Interviewer: The target is N-acetylglucosaminyl-diphospho-decaprenol L-rhamnosyltransferase from Bacteroides cellulosilyticus.

Target sequence: MDVSIIIVNYNTCDLTLQCLASIYEKTKGVSFEIIVVDNASLDNSVEYIKMEFPQVTCIENSINVGFGKANNQAVKICEGKYLFF

Starting nanobody, numbered sequentially: DVQLVESGGGLVNPGGSLRLSCAASGRTFDNLNMGWFRQAPGKEREFVVAITRGGRSYDAVSLEGRFTISRDNAKNTVYLQINSLRPEDTAVYYCASAGPGSRVLGERDSSYEYWGQGTLVTVSS

Modelled complex:
Amino acid sequence: MDVSIIIVNYNTCDLTLQCLASIYEKTKGVSFEIIVVDNASLDNSVEYIKMEFPQVTCIENSINVGFGKANNQAVKICEGKYLFF
Amino acid sequence: DVQLVESGGGLVNPGGSLRLSCAASGRTFDNLNMGWFRQAPGKEREFVVAITRGGRSYDAVSLEGRFTISRDNAKNTVYLQINSLRPEDTAVYYCASAGPGSRVLGERDSSYEYWGQGTLVTVSS
């Protein structure tokens, strides 16, 4: 696994879906994984992400823990040689 | 379907250690994200630790690193090592699994599709 791409999502469903689509469209020549950390969104983000991008790893928090802690959660489970936030 | 059976609970003294086991049925164990939760009497069930199918893990920050999860795919088993036990760790401990192939994990009960029956850990005195 070359790269882990980490996205923190909080009530930004459309932006996150657009970001995911762009990553899959434009990322060439490397192996990658995507980890989305959802900080307890209320806009059904996780449901839409699971439906549209089932290969994406989703961490579902019960409260908003902030950007820093959310990124640290993803770092603990990522498998890439390089991290991209 | 995935069936989960916890074992290893019991009575321990404060400061002691205990290892819980969760045996999973089925041919899909290697494809399961899994976690441990606990429920103390009169409290809501709370997240303890999660492990990915690849063996990476994270725990609840409030538990101060005293809980370590691991997996043995050859035995279809997930383990929870509990160190430096305290009376407030007294709870029924539940093993949980996301659906086969699901890449979801997290701190919410709704992130997990399958649940074991629980095993009781009591920390005395």

Designer: All structures and binding outcomes here are predictions, with no experimental measurements behind them.

Interviewer: The first design puts tyrosine in place of the binder's Arg108, a CDR3 residue resting against the target's Ser62. What is the impact on binding?

Designer: Predicted binding strength decreases, so the starting design stays. No reliable pose emerges to show why tyrosine does worse here.

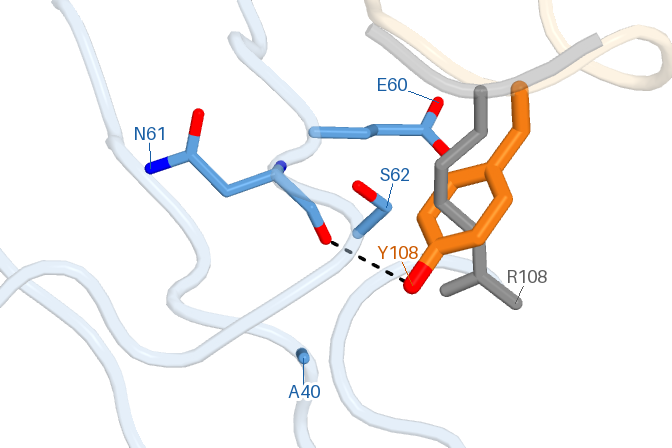
Tyrosine in place of Arg108 near the target's Glu60 and Ser62, with the old side chain gray, the new one orange and target residues blue. Each close-up shows one of several predicted models, with close polar atoms joined by dashes; a bond that most other predictions lack is treated as absent in the text.

Interviewer: Take glutamine in place of the binder's Glu107, which pairs backbones with the target's Glu60 and hydrogen-bonds to its Gln73. What affinity change is expected?

Designer: A large predicted decrease. The placement becomes uncertain; perhaps removing the charge weakens the Gln73 bond without compensation.

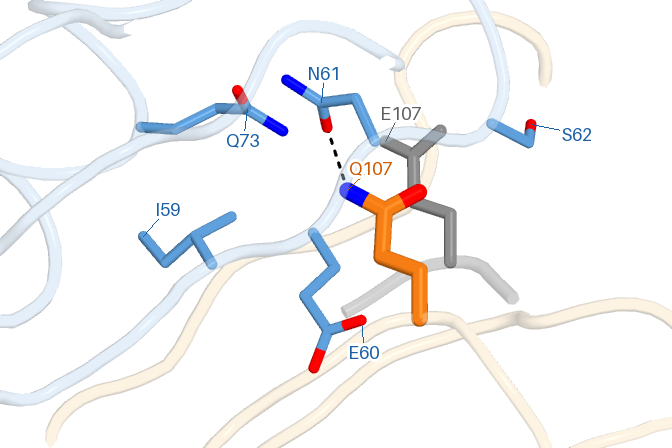
Glutamine in place of Glu107, with the target's Glu60, Asn61, Ser62 and Gln73.

Interviewer: Does asparagine in place of CDR3's Ser111, which hydrogen-bonds to the target's Glu60, hurt or help?

Designer: It hurts predicted binding. Asparagine can also donate a hydrogen bond, but its extra length may suit this arrangement poorly. The pose is too uncertain to tell.

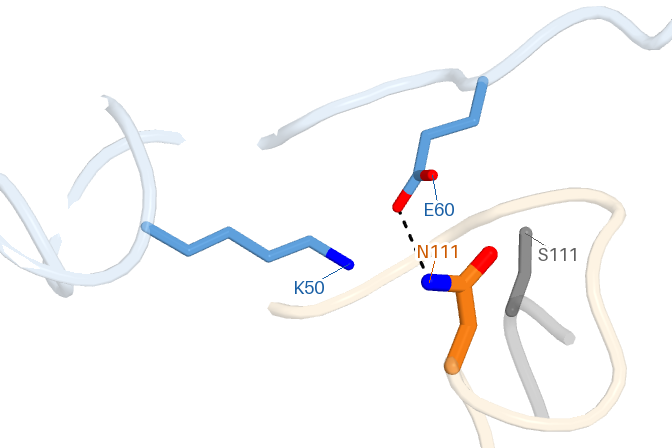
Asparagine in place of Ser111, with the target's Lys50 and Glu60.

Interviewer: Now combine glutamine at 107 and asparagine at 111 with isoleucine in place of the binder's Asn33, a CDR1 residue without steady target contact. Does affinity rise or fall?

Designer: Predicted affinity rises greatly, making this the best design so far, and all three edits carry forward. Gln107 keeps the backbone pairing and trades the target's Gln73 for hydrogen bonds to its Asn61 and Ser62. Asn111 bonds to the target's Glu60, while Ile33 still makes no steady contact.

Elsewhere, the binder's Tyr58, Val61 and Arg103 gain contacts with the target's Ile77, Lys69 and Thr57, respectively. The binder's Val104 and Leu105 stop packing against the target's Glu60 and Ile59. The edits may reseat CDR3 together, but two lose alone and the isoleucine is never tested alone, so none gets individual credit.

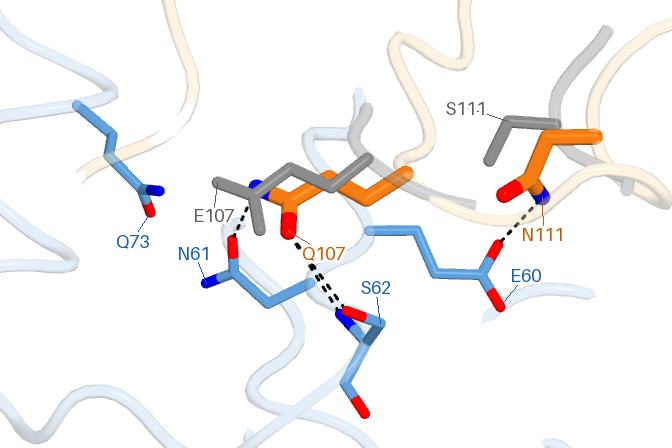
Glutamine in place of Glu107 and asparagine in place of Ser111, with the target's Glu60, Asn61, Ser62 and Gln73.

Interviewer: Next come histidine in place of the binder's Arg56, threonine in place of Ser57 and methionine in place of Leu105. In CDR2, Arg56 lies against the target's Ile77 and Glu79 and bonds to its Cys78 backbone, while Ser57 grazes its Lys76 and Ile77. In CDR3, Leu105 pairs backbones with the target's Cys58 and Glu60. Should I worry?

Designer: Yes, binding is predicted to worsen sharply, with no dependable pose. Histidine may fall short of arginine's reach, though any of the three could be responsible.

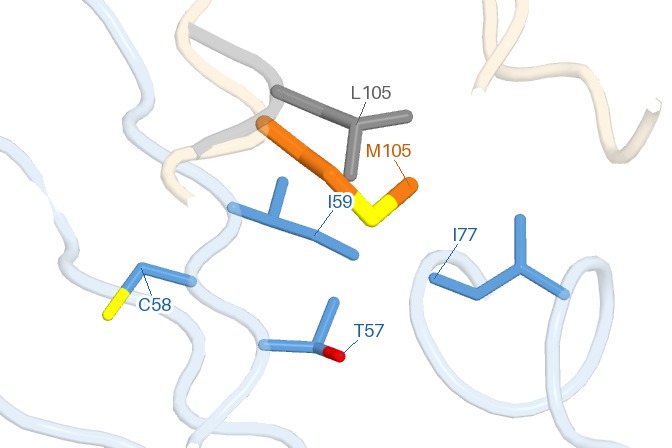
Methionine in place of Leu105, with the target's Thr57, Cys58, Ile59 and Ile77.

Interviewer: Consider methionine in place of the binder's Thr52, tryptophan in place of Asp59 and asparagine in place of Gln107. Thr52 touches the target's Ile77, Asp59 forms a salt bridge with its Lys76, and Gln107 bonds to its Glu60, Asn61 and Ser62. Is this poorer than the best design so far?

Designer: Yes, a far poorer predicted binder, with no settled placement. Tryptophan cannot form the salt bridge and asparagine shortens the reach, but their effects are not separated from methionine's.

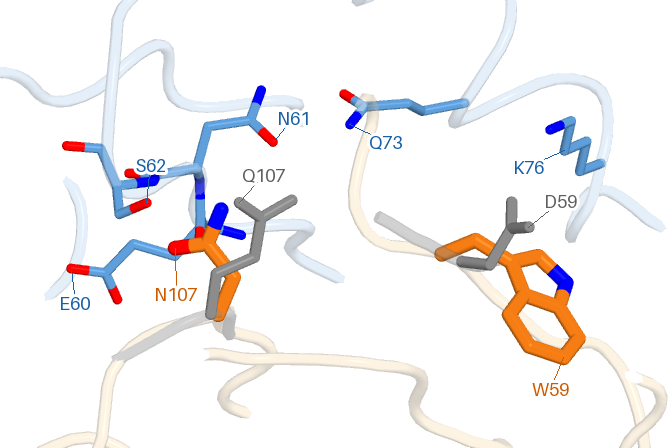
Asparagine in place of Gln107 and tryptophan in place of Asp59, laid onto the earlier pose beside the target's Asn61, Ser62 and Lys76.

Interviewer: What is the impact of proline in place of the binder's Ile33, lysine in place of Arg56 and serine in place of Val104? Ile33 has no steady partner, Arg56 meets the target's Ile77 through Glu79, and Val104 rests on its Lys50 and Cys58.

Designer: Modelled binding strength decreases steeply, and the pose is unreliable. Proline could distort CDR1, lysine has fewer hydrogen-bond donors, and serine offers less nonpolar surface. Any might contribute.

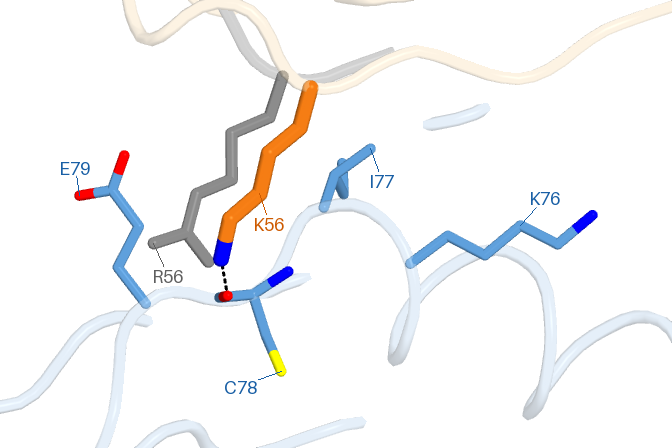
Lysine in place of Arg56, with the target's Ile77, Cys78 and Glu79.

Interviewer: What change is expected from aspartate in place of the binder's Ser57, which only brushes the target's Lys76 and Ile77?

Designer: A large decrease in predicted affinity, without a trustworthy pose. A nearby lysine might seem to welcome an acid, but the slight original contacts do not explain the result.

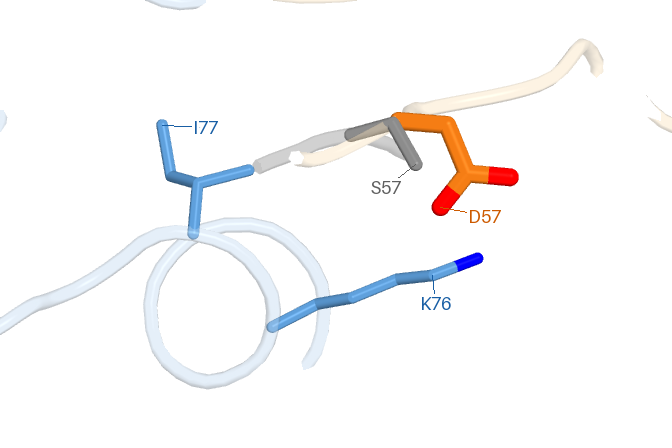
Aspartate in place of Ser57, with the target's Lys76 and Ile77.

Interviewer: Does glutamine in place of that same lightly touching Ser57 hurt or help?

Designer: It hurts predicted binding badly, again leaving placement uncertain. Since charged and neutral replacements both lose, serine's small size may matter for fit or for CDR2's shape.

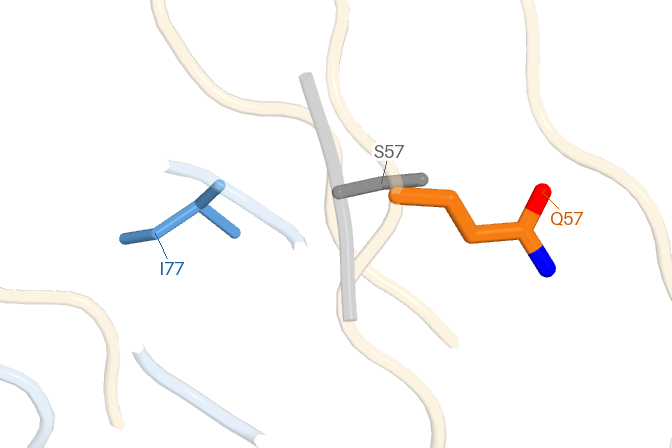
Glutamine in place of Ser57, beside the target's Ile77.

Interviewer: The binder's Tyr58, in CDR2, lies across the target's Ile59, Gln73, Lys76 and Ile77. With threonine in its place, is affinity gained or lost?

Designer: Much predicted affinity is lost, and no convincing pose remains. Threonine keeps a hydroxyl but probably cannot cover the patch that the ring spans between the target's strand and helix.

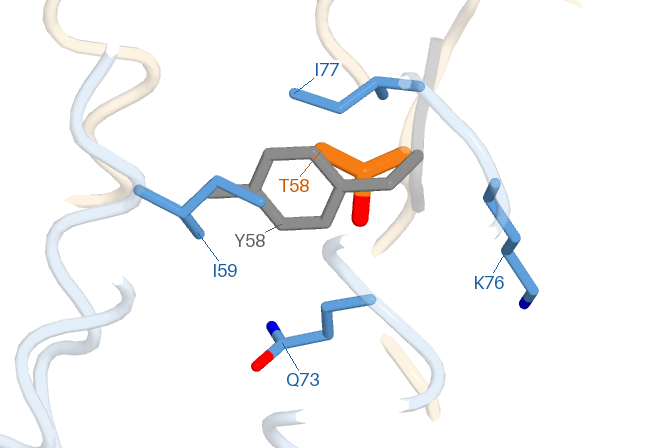
Threonine in place of Tyr58, with the target's Ile59, Gln73, Lys76 and Ile77.

Interviewer: Now phenylalanine in place of CDR3's Arg103, aspartate in place of Gly106 and lysine in place of Arg108. Arg103 runs along the target's Gln55 through Cys58, making several hydrogen bonds. Gly106 skims the target's Glu60, and Arg108 now forms a salt bridge with that glutamate while touching Ser62. Any cause for concern?

Designer: Yes, predicted binding is much worse, with no clear placement. Phenylalanine lacks side-chain hydrogen-bond donors, and aspartate might repel the target's Glu60, but neither effect is isolated.

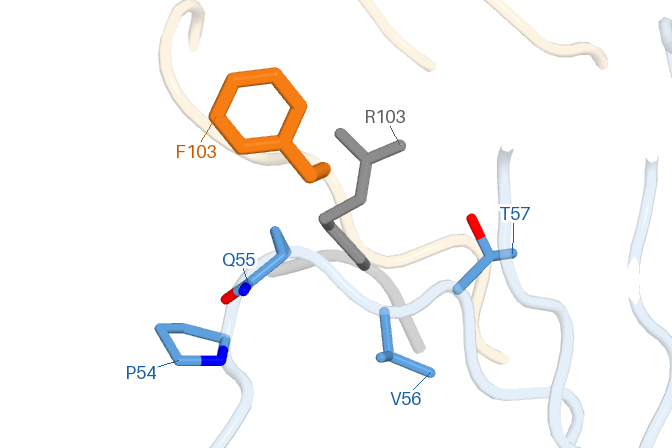
Phenylalanine in place of Arg103, with the target's Gln55, Val56 and Thr57.

Interviewer: Take tyrosine in place of the binder's Arg108, this time in the best design so far, where the arginine meets the target's Glu60 and Ser62. Is it a poorer binder?

Designer: No, it is predicted to be far better and becomes the best design so far. Tyr108 gives up the salt bridge and packs against both target residues. The same edit loses in the starting design, so the ring probably needs the surroundings created by Ile33, Gln107 and Asn111.

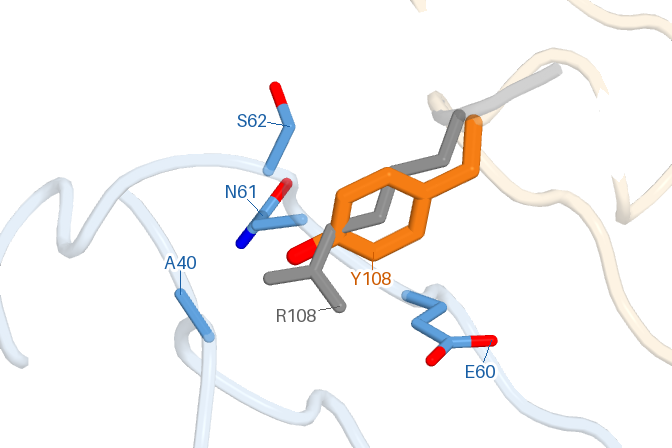
Tyrosine in place of Arg108, with the target's Ala40, Glu60, Asn61 and Ser62.

Interviewer: What is the impact of threonine in place of the binder's Leu105, with leucine in place of both Tyr108 and Asn111? All three contact the target's Glu60, through backbone pairing, packing and a hydrogen bond, respectively.

Designer: Computed binding strength decreases greatly, and the pose is doubtful. Leucine cannot supply asparagine's side-chain bond or tyrosine's flat face, though the blame cannot be divided among the edits.

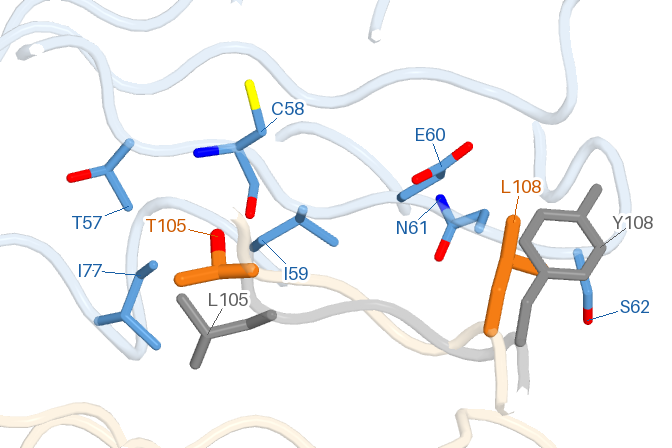
Threonine in place of Leu105 and leucine in place of Tyr108, laid onto the earlier pose beside the target's Cys58, Glu60 and Ser62.

Interviewer: What do you expect from tyrosine in place of the binder's Arg56, glutamine in place of Gly106 and alanine in place of Tyr108? Arg56 meets the target's Ile77 through Glu79, Gly106 grazes its Glu60, and Tyr108 covers its Glu60 and Ser62.

Designer: A large decrease in predicted affinity, with no firm pose. Losing arginine's backbone bond, crowding the glycine position or removing the ring could each contribute.

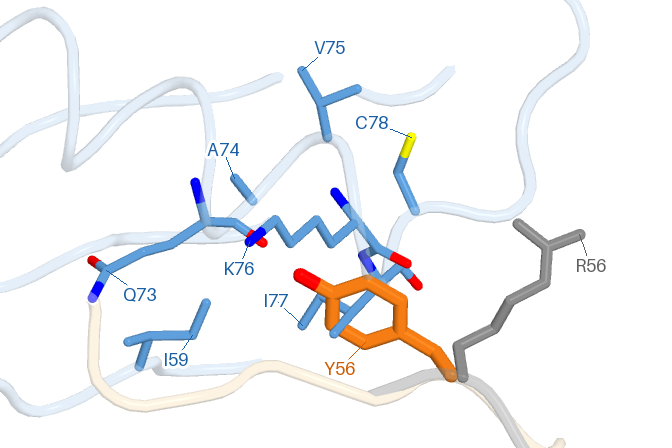
Tyrosine in place of Arg56, laid onto the earlier pose near the target's Lys76, Ile77 and Cys78.

Interviewer: Does phenylalanine in place of the binder's Leu105, whose backbone bonds to the target's Cys58 and Glu60, hurt or help?

Designer: It hurts predicted binding severely, leaving no credible placement. Phenylalanine has the same backbone groups, so its bulkier side chain may keep the strands from pairing.

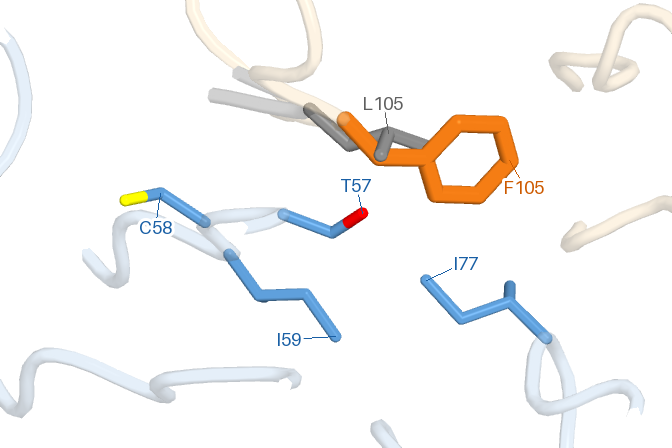
Phenylalanine in place of Leu105, with the target's Thr57, Cys58, Ile59 and Ile77.

Interviewer: Consider methionine in place of the binder's Tyr58, threonine in place of Arg103 and asparagine in place of Tyr108. These residues cover the target's patch around Ile59 and Ile77, its Gln55 through Cys58, and its Glu60 and Ser62, respectively. Is affinity gained or lost?

Designer: Predicted affinity falls a long way, and the pose is unresolved. Three large side chains shrink together, plausibly removing contact across the interface.

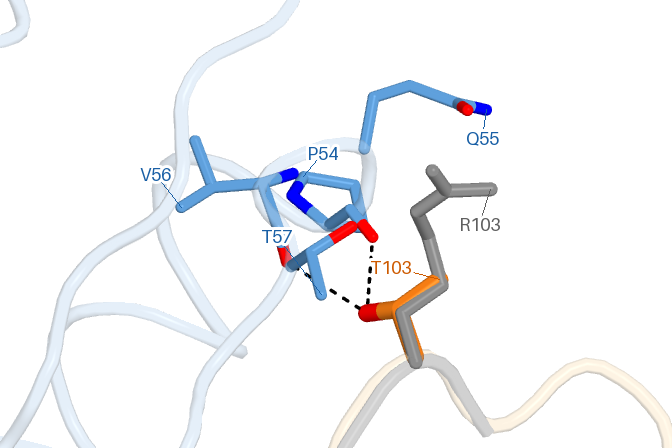
Threonine in place of Arg103, with the target's Pro54, Gln55, Val56 and Thr57.

Interviewer: Which design is best overall?

Designer: The one carrying Ile33, Gln107, Tyr108 and Asn111. It has a confidently modelled interface and is predicted to bind far better than the start.

Final sequence: DVQLVESGGGLVNPGGSLRLSCAASGRTFDNLIMGWFRQAPGKEREFVVAITRGGRSYDAVSLEGRFTISRDNAKNTVYLQINSLRPEDTAVYYCASAGPGSRVLGQYDSNYEYWGQGTLVTVSS

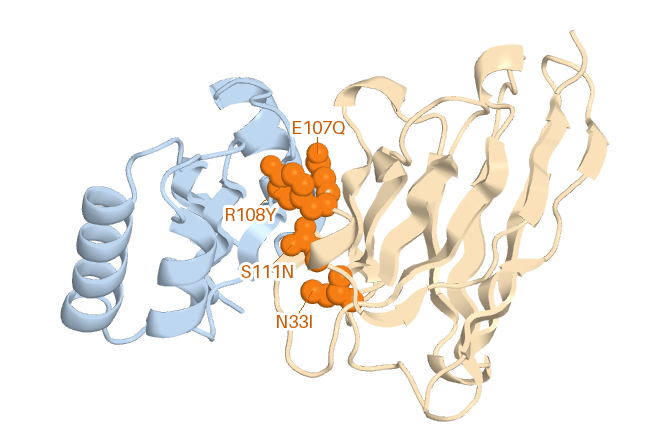
The final complex, with the target pale blue, the binder pale orange and side chains that differ from the start as orange spheres.

Interviewer: What does this target want from a binder?

Designer: The predictions favor a CDR3 that pairs backbones with the target's Cys58 and Glu60 through binder positions 103, 105 and 107. That loop carries a long hydrogen-bond donor at Arg103, nonpolar Val104 and a moderately sized Leu105. Amides at 107 and 111 and a ring at 108 suit the target's Glu60 through Ser62, but only alongside the other retained edits, including Ile33.

In CDR2, they favor a small Ser57 and an aromatic Tyr58 over the target's Ile59 and Ile77. The binder's Arg56 reaches the target's Cys78 backbone and its Asp59 pairs with the target's Lys76, though neither is tested alone. Avoid enlarging binder position 57, removing the ring at 58 or adding one at 105, and do not assume that an edit behaves the same once its neighbors change.